Questions and answers on a minibinder for a RodZ-like domain

How does a small protein hold a surface that offers one large aromatic ring, a few small polar side chains, opposite charges side by side and stretches of bare backbone? Greasy contacts must cover the ring, while the charges and backbone need polar partners. That is the problem posed by the target, a cytoskeleton protein RodZ-like C-terminal domain from Meiothermus. Structures and binding outcomes alike are computed here, inferred from modelled complexes and not measured.

Target sequence: MLRFEGTSWLRVTDGRTGRTLFEGTVGPGTQQSYPLPVNVRVGNAGAVRAILNGRDLGIMGSPGQVVNRRFE
Starting binder sequence: MSLKELMEEARKNPNGAFNKQMEILRKYIKEKSGKNLSDKEFLKYMNAYFGGILSEDADIDEEAEKIEALINQ

In silico complex, binder last:
Amino acid sequence: MLRFEGTSWLRVTDGRTGRTLFEGTVGPGTQQSYPLPVNVRVGNAGAVRAILNGRDLGIMGSPGQVVNRRFE
Amino acid sequence: MSLKELMEEARKNPNGAFNKQMEILRKYIKEKSGKNLSDKEFLKYMNAYFGGILSEDADIDEEAEKIEALINQ
């Protein structure tokens, strides 16, 4: 699950097929869940919190940072 | 400076620039249309703008045209 605490661009790609599951900009309060594995690219990593199977992994990066991260 | 040029420059090094680019886009829209957009209305513009900047397979000319069309509606 991704929890957005601020605005960020987001692209989610299926980790098995490479198919784009979502692409767009989302605002604060947005939560999105995807079946694993996925590759996630965010444009504002300081605004995005990753929760994996109920475990809070924390903020994905610094404010304004572009981060690519695989969850599996 | 054109919207295309702004987006092409941003694509060269997008890291660390997200909030600044958001403000640049808001200012561009206000200068071109006089509109102060709600956060909800602004999302459509951001989708095209950051799609052009951050998606490796996006066509900046096409995304810029979407933004200009939204401004002119």
């Amino acid at each position: 699950m991704l929890r957005f605490e601020g605005t960020s661009w987001l692209r989610v790609t299926d980790g098995r097929t490479g198919r784009t599951l979502f692409e767009g900009t989302v605002g604060p309060g947005t939560q999105q869940s995807y079946p694993l594995p996925v590759n996630v690219r965010v444009g504002n990593a300081g605004a995005v919190r990753a929760i994996l199977n109920g475990r809070d992994l924390g903020i994905m990066g610094s404010p304004g940072q572009v981060v690519n991260r695989r969850f599996e | 400076m054109s919207l295309k040029e702004l987006m092409e420059e941003a694509r060269k090094n997008p890291n660390g620039a997200f909030n600044k680019q958001m403000e640049i886009l808001r200012k561009y829209i206000k200068e071109k249309s006089g509109k102060n957009l709600s956060d909800k209305e602004f999302l459509k513009y951001m989708n095209a703008y950051f799609g052009g900047i951050l998606s490796e397979d996006a066509d900046i000319d096409e995304e810029a045209e979407k933004i200009e069309a939204l401004i002119n509606q």

On the target, Trp9 is the ring, flanked by Thr7 and Thr25. Arg11 and Glu23 supply opposite charges, and Gly64 and Val66 lie in a loop. The 73-residue binder meets them with its second and third helices and the loops beside them. Each mutant below is built on the baseline, the best design so far.

1. True or false: N47E + F50L + E56D is predicted to cost the binder some of its binding to the target. In the baseline's third helix, Asn47 lies against target Gly24 and its side chain hydrogen-bonds to the backbone of Thr25, while Phe50 covers Trp9. Glu56, in the loop that follows, only grazes Arg11.
Prediction: True, binding is lost, and the baseline stands. The model settles on no reliable pose, so new contacts cannot be read. Leucine's lack of an aromatic ring to set against Trp9 may contribute, but the three replacements are not separated.

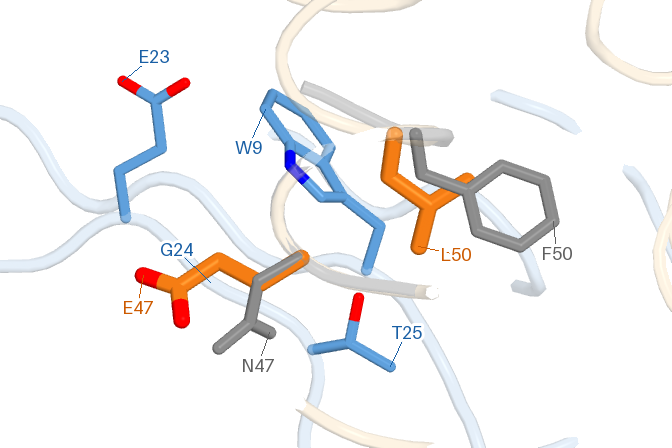
N47E and F50L near target Trp9, Glu23, Gly24 and Thr25, with old side chains gray, new ones orange and target residues blue, the mutant laid onto the earlier design's pose. Here and below, any dashes link polar atoms that lie close in one sampled model; a bond that most other predictions lack is treated as absent in the text.

2. I'd welcome your opinion on whether N47L alone pushes the predicted affinity of the binder up or down. Asn47 is the third-helix residue that touches Gly24 and hydrogen-bonds to the Thr25 backbone.
Prediction: Down, so the baseline is unchanged. The mutant's pose is too uncertain to list contacts. A likely reason is that leucine, being nonpolar, cannot replace the side-chain hydrogen bond.

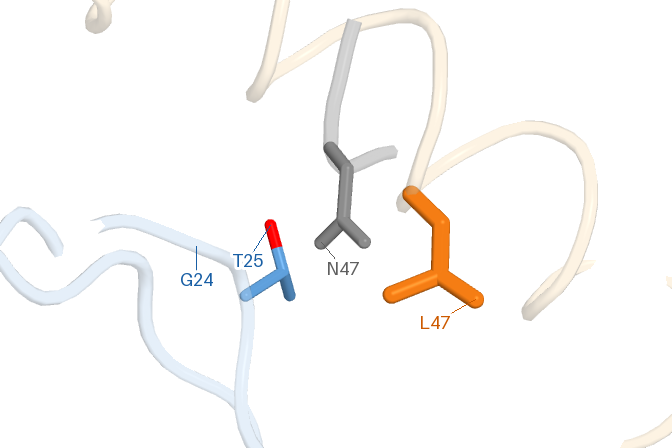
N47L beside target Gly24 and Thr25.

3. I'm tempted to drop N15H + M46N + D57E from the panel. Would that mean missing a better predicted binder? Asn15, in the loop before the second helix, hydrogen-bonds through its side chain to the Val66 backbone. Met46, in the third helix, rests on Thr7 and Thr25, and Asp57, in the loop after it, forms a salt bridge with Arg11.
Prediction: No, drop it; binding declines and the baseline stays. No dependable pose emerges. Asparagine at 46 gives up a greasy side chain, which may hurt, though any of the three could be responsible.

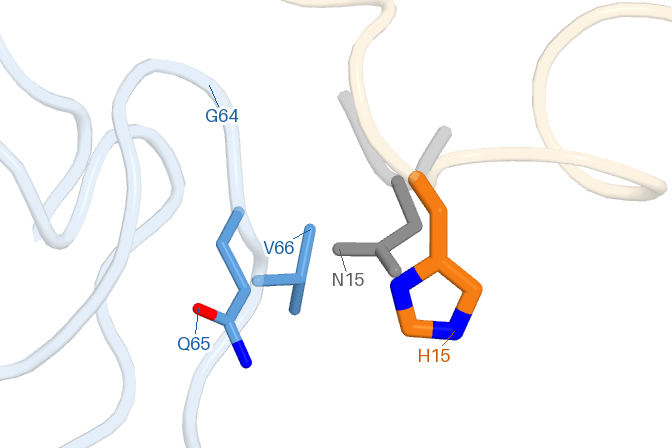
N15H near target Gly64, Gln65 and Val66.

4. How should the F18L mutant be ranked against the baseline in predicted binding to the target? Phe18, in the second helix, has the widest reach of any binder residue here, touching Thr7, Ser8, Trp9, Gly43 and Asn44.
Prediction: Below the baseline, which is kept. The mutant's contacts cannot be read with confidence. Leucine is smaller and not aromatic, so it probably fills this broad pocket less well.

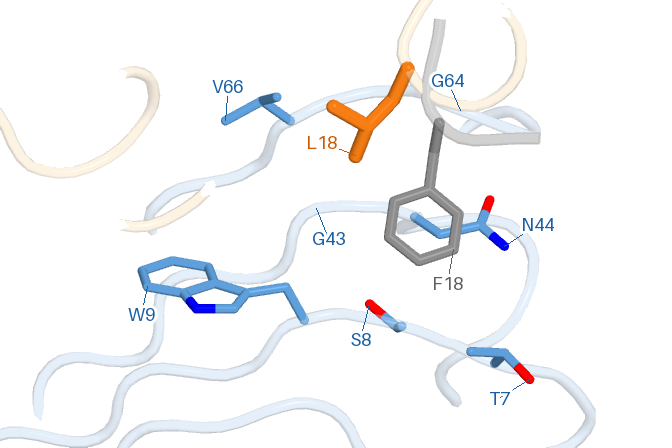
F18L among target Thr7, Ser8, Trp9, Gly43, Asn44, Gly64 and Val66.

5. True or false: G51K is predicted to cost the binder some of its binding to the target. Gly51, near the end of the third helix, has no side chain and makes only marginal contact with Trp9 and Glu23.
Prediction: False; it gains binding, and this mutant becomes the baseline. Lys51 now lies along Glu23 and forms a salt bridge with it. The opposite charges offer a plausible reason, and here the replacement stands alone.

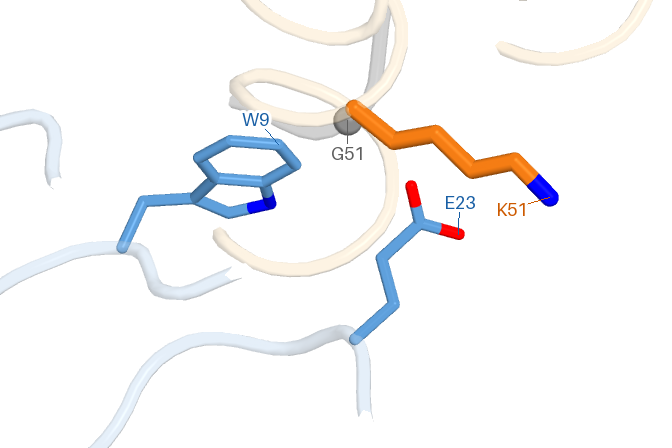
G51K beside target Trp9 and Glu23.

6. I'd welcome your opinion on whether A17M + M46A + S55D pushes the predicted affinity of the binder up or down. Ala17, in the second helix, comes only marginally close to Gly64. Met46 now rests on Thr25, and Ser55, in the loop after the third helix, hydrogen-bonds to Arg11 and Glu23.
Prediction: Up, by a large step, and this mutant is the new baseline. Asp55 forms a salt bridge with Arg11 and touches Trp9 and Glu23, although Glu23 is also negative. Ala46 still meets Thr25 and adds a backbone hydrogen bond to it; Met17 changes little. The salt bridges from Lys51 to Glu23 and from Asp57 to Arg11 disappear. Asp55's attraction to Arg11 may help, but the credit cannot be divided.

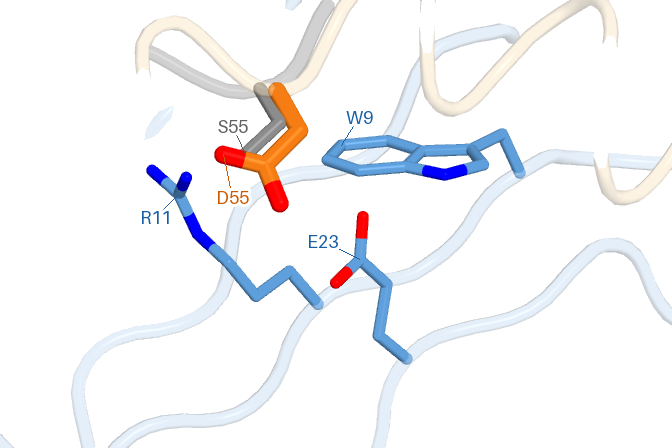
S55D near target Trp9, Arg11 and Glu23.

7. I'm tempted to drop M22L + L43K + A46E from the panel. Would that mean missing a better predicted binder? Met22, in the second helix, lies against Thr7. Leu43 and Ala46, in the third, both lie against Thr25, with Ala46 adding its backbone hydrogen bond.
Prediction: No, drop it; binding falls sharply and the baseline holds. Leu22 has no lasting contact and Glu46 hardly reaches Thr25. Lys43 does hydrogen-bond to the Thr25 backbone, and Lys51 regains its salt bridge with Glu23. These polar gains apparently do not repay the lost packing, though the replacements are not told apart.

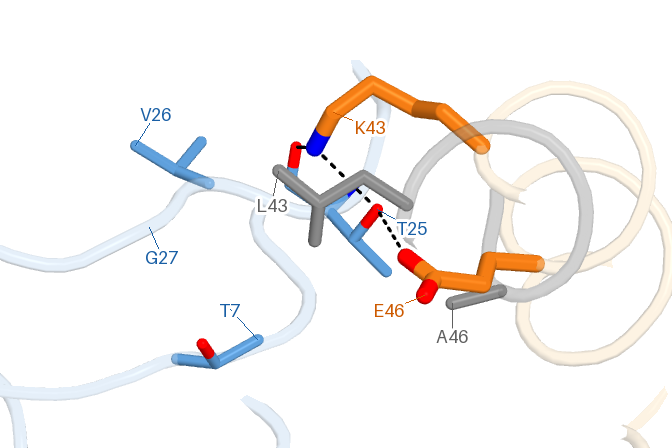
L43K and A46E near target Thr7, Thr25, Val26 and Gly27.

8. How should the F18Y + L54I + E56Y mutant be ranked against the baseline in predicted binding to the target? Phe18 fills its wide pocket around Trp9. Leu54, at the end of the third helix, covers Trp9 and hydrogen-bonds through its backbone to Arg41. Glu56 now forms a salt bridge with Arg11.
Prediction: Far below the baseline, which remains. The model offers no trustworthy pose. Tyrosine at 56 removes a negative charge facing Arg11, one possible cause among three.

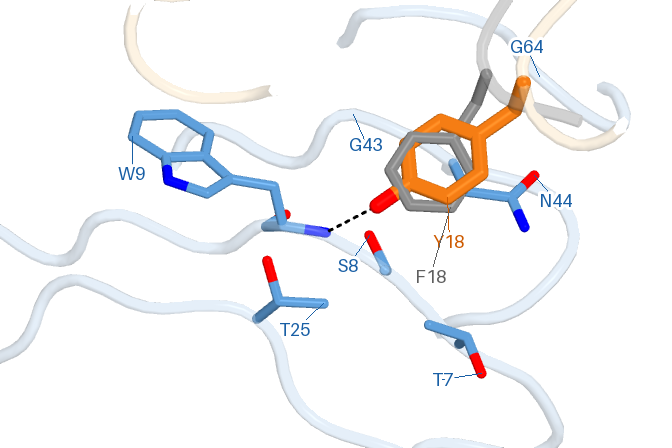
F18Y near target Thr7, Ser8, Trp9, Thr25, Gly43, Asn44 and Gly64.

9. True or false: A46I is predicted to cost the binder some of its binding to the target. Ala46 lies against Thr25 and hydrogen-bonds to it through its backbone.
Prediction: True, binding is lost, and the baseline stays. Ile46 still touches Thr25, but the backbone hydrogen bond goes. So do the contacts of Phe18 with Trp9, Met22 with Thr7 and Leu43 with Thr25. The bulkier side chain probably disturbs the neighboring fit.

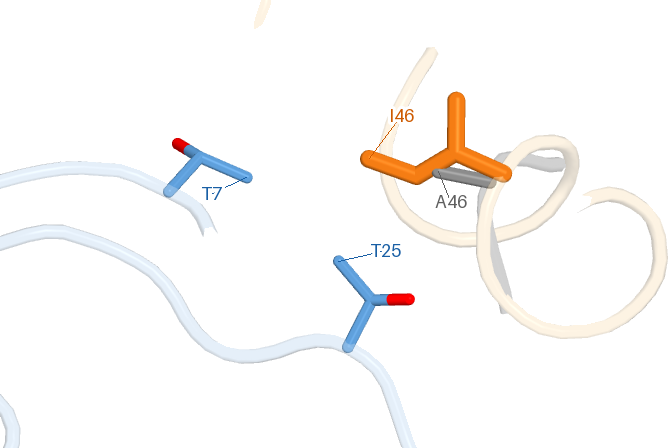
A46I beside target Thr7 and Thr25.

10. I'd welcome your opinion on whether M17F + A46Y + K51I pushes the predicted affinity of the binder up or down. Met17 comes only slightly near Gly64, Ala46 meets Thr25, and Lys51 lies along Glu23.
Prediction: Down, by a wide margin; the baseline is untouched. No firm pose is available to show what replaces those contacts. Isoleucine lacks the positive charge that suits Glu23, which may matter, but the effects are mixed.

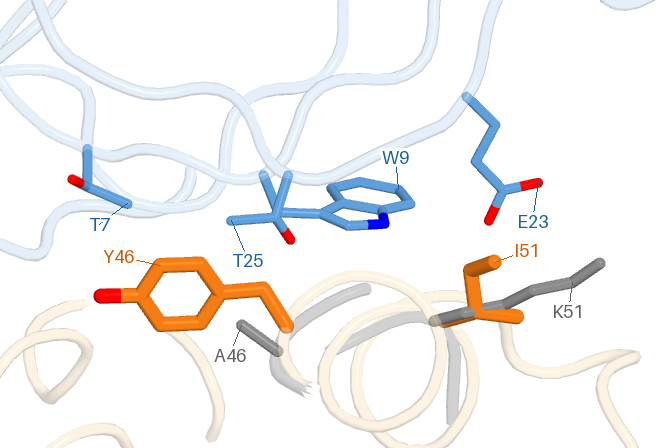
A46Y and K51I near target Thr7, Trp9, Glu23 and Thr25, the mutant laid onto the earlier design's pose.

11. I'm tempted to drop F18L + A46N + K51R from the panel. Would that mean missing a better predicted binder? The baseline has Phe18 in the pocket around Trp9, Ala46 against Thr25 and Lys51 along Glu23.
Prediction: No, drop it; binding falls heavily and the baseline carries on. The pose is again unreliable. Arginine keeps the positive charge at 51, so the smaller, non-aromatic leucine at 18 is a likelier culprit, though this mutant cannot prove it.

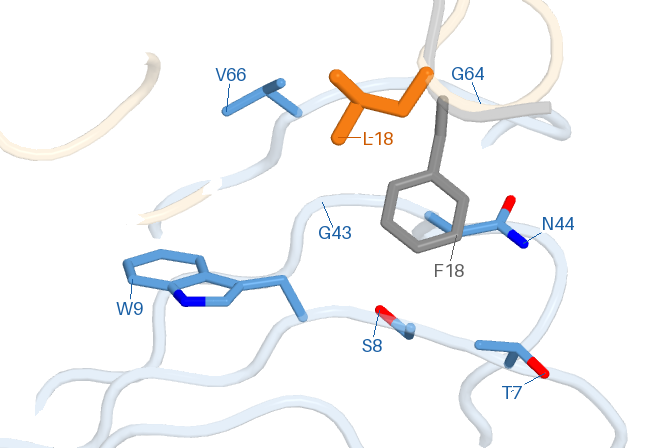
F18L near target Thr7, Ser8, Trp9, Gly43, Asn44, Gly64 and Val66.

12. How should the F18S + N19R + L54F mutant be ranked against the baseline in predicted binding to the target? Phe18 fills the pocket around Trp9, its neighbor Asn19 makes slight contact with Asn44, and Leu54 covers Trp9 while its backbone hydrogen-bonds to Arg41.
Prediction: Far below the baseline, which is retained. Phe54 reaches Trp9, Gly43 and Val66 and keeps the backbone bond, and Lys51 regains its salt bridge with Glu23. Yet Ser18 and Arg19 hold no stable contact, and Asp55 no longer touches Glu23. Small, polar serine probably leaves the pocket unfilled, and the extra ring at 54 does not make up for it.

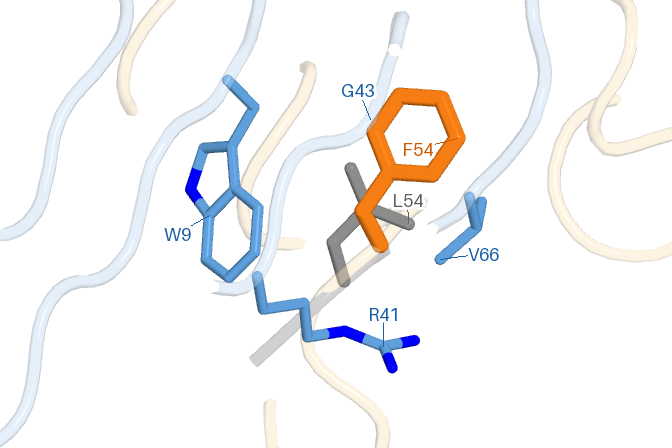
L54F near target Trp9, Arg41, Gly43 and Val66.

13. True or false: F18L, now alone on the improved baseline, is predicted to cost the binder some of its binding to the target. Phe18 still touches Thr7, Ser8, Trp9, Gly43 and Asn44.
Prediction: True, much binding is lost, and the baseline stays. No contacts can be assigned to Leu18 with confidence. With nothing else changed, the loss of aromatic bulk is the likely reason.

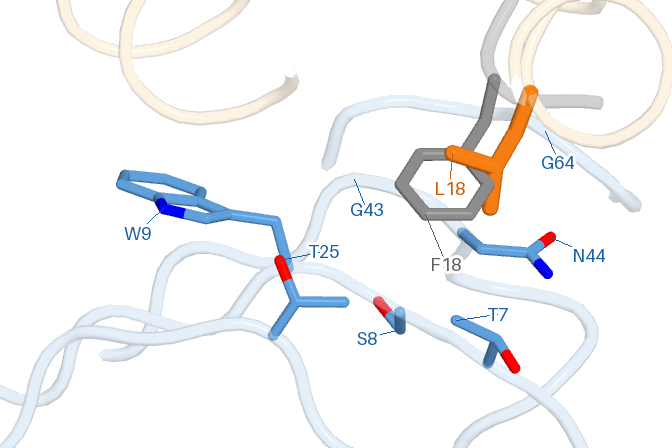
F18L near target Thr7, Ser8, Trp9, Thr25, Gly43, Asn44 and Gly64.

14. I'd welcome your opinion on whether L43E pushes the predicted affinity of the binder up or down. Leu43, in the third helix, rests on Thr25.
Prediction: Down, so the baseline is kept. Glu43 scarcely meets Thr25. Asn47 gains a hydrogen bond to Thr25 and Lys51 a salt bridge with Glu23, but Met22 leaves Thr7, Asp55 leaves Glu23, and Ala46 loses its backbone bond. A charged side chain probably suits this greasy contact poorly.

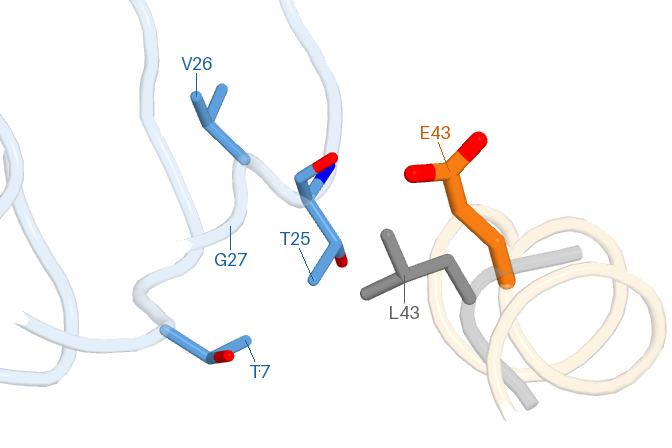
L43E near target Thr7, Thr25, Val26 and Gly27.

15. I'm tempted to drop L43F + L54A + E56Q from the panel. Would that mean missing a better predicted binder? Leu43 rests on Thr25, Leu54 covers Trp9 and bonds to Arg41 through its backbone, and Glu56 pairs with Arg11.
Prediction: No, drop it; binding drops steeply and the baseline remains. The modelled pose is too doubtful to interpret. Alanine is too small to cover Trp9 as leucine does, a possible reason that the other two replacements obscure.

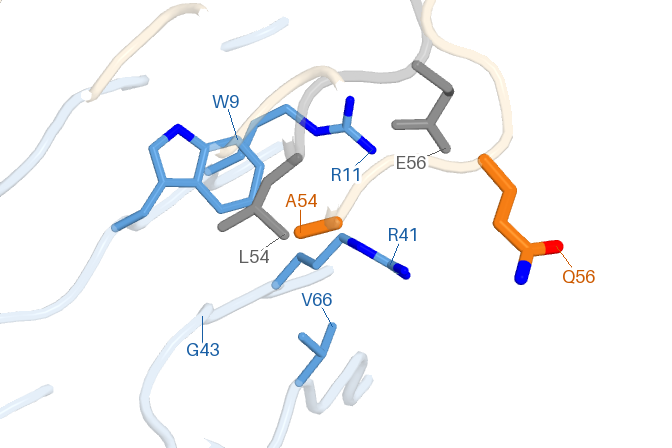
L54A and E56Q near target Trp9, Arg11, Arg41, Gly43 and Val66.

16. How should the M22F + L43D + A46V mutant be ranked against the baseline in predicted binding to the target? Met22 lies on Thr7, while Leu43 and Ala46 meet Thr25.
Prediction: Far below the baseline, which stands. No clear pose shows what the new side chains do. Aspartate puts a charge where a greasy side chain sat, a plausible but unisolated cause.

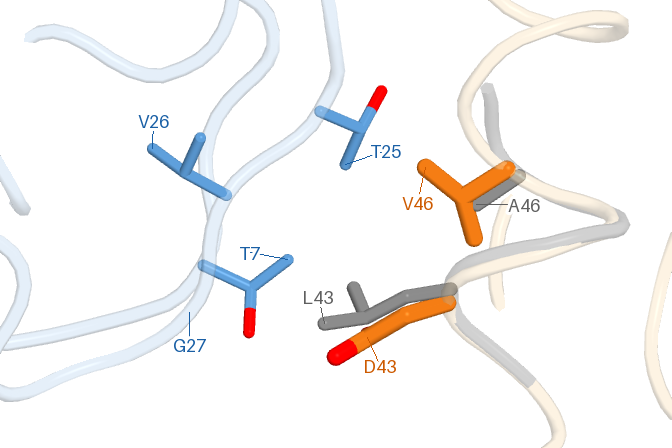
L43D and A46V near target Thr7, Thr25, Val26 and Gly27, the mutant laid onto the earlier design's pose.

17. True or false: N15D + K44P + N47T is predicted to cost the binder some of its binding to the target. The side chains of Asn15 and Asn47 hydrogen-bond to the backbones of Val66 and Thr25 respectively. Lys44, in the third helix, has no lasting contact.
Prediction: False; it gains binding and becomes the baseline. Asp15 keeps its bond to Val66 and also touches Gln65. Thr47 keeps the side-chain bond, adds a backbone one to Thr25 and touches Gly24, while Leu54 reaches Val66. Small polar side chains seem to suit these backbone contacts. Pro44 touches nothing, so its share is unexplained.

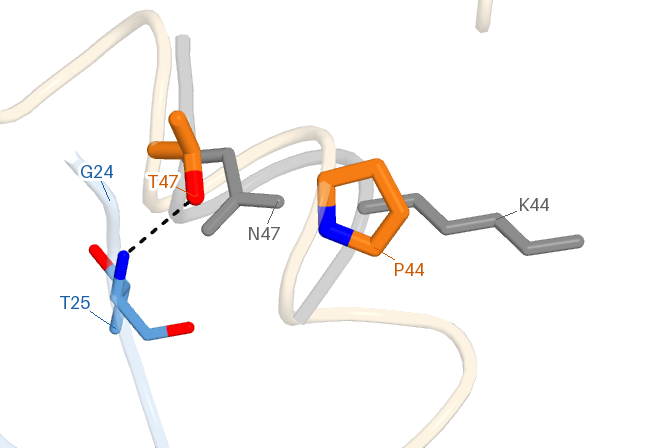
N47T and K44P near target Gly24 and Thr25.

The last mutant is the overall best, predicted to bind far better than the start. It carries N15D, A17M, K44P, M46A, N47T, G51K and S55D.

Final binder sequence: MSLKELMEEARKNPDGMFNKQMEILRKYIKEKSGKNLSDKEFLPYATAYFKGILDEDADIDEEAEKIEALINQ

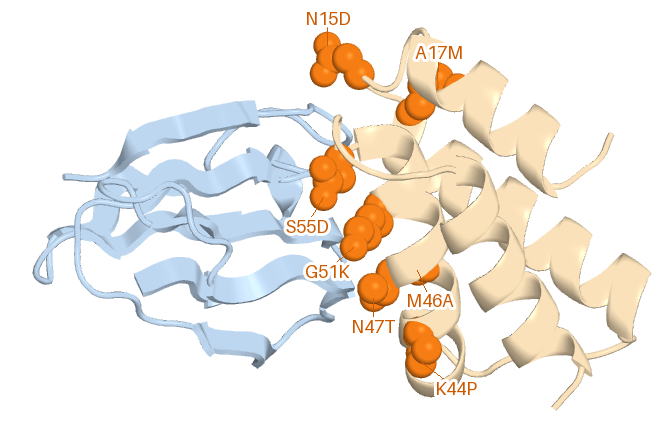
The whole final complex, target pale blue and binder pale orange, with side chains that differ from the start as orange spheres.

What does this target want from a binder? The predictions favor an aromatic phenylalanine at 18, the clearest lesson, since F18L fails alone on two baselines. Leucine at 43 is also favored: glutamate alone lowers predicted binding, and no other replacement there appears in a better mutant. Keep Met22, Phe50 and Leu54 as greasy cover for Thr7 and Trp9, with less certainty, because their replacements were only tried in company.

Against Thr25, the predictions favor a small alanine at 46, where isoleucine alone does harm, and a compact polar residue at 47, where leucine alone does harm. Threonine at 47 and aspartate at 15 look promising but arrived together.

For the charges, lysine at 51 facing Glu23 is supported on its own. Acids at 55 and 56 facing Arg11 are reasonable but not isolated. Avoid shrinking the aromatic at 18, placing charge at 43, or adding bulk at 46, and do not expect a new polar contact to repay lost packing.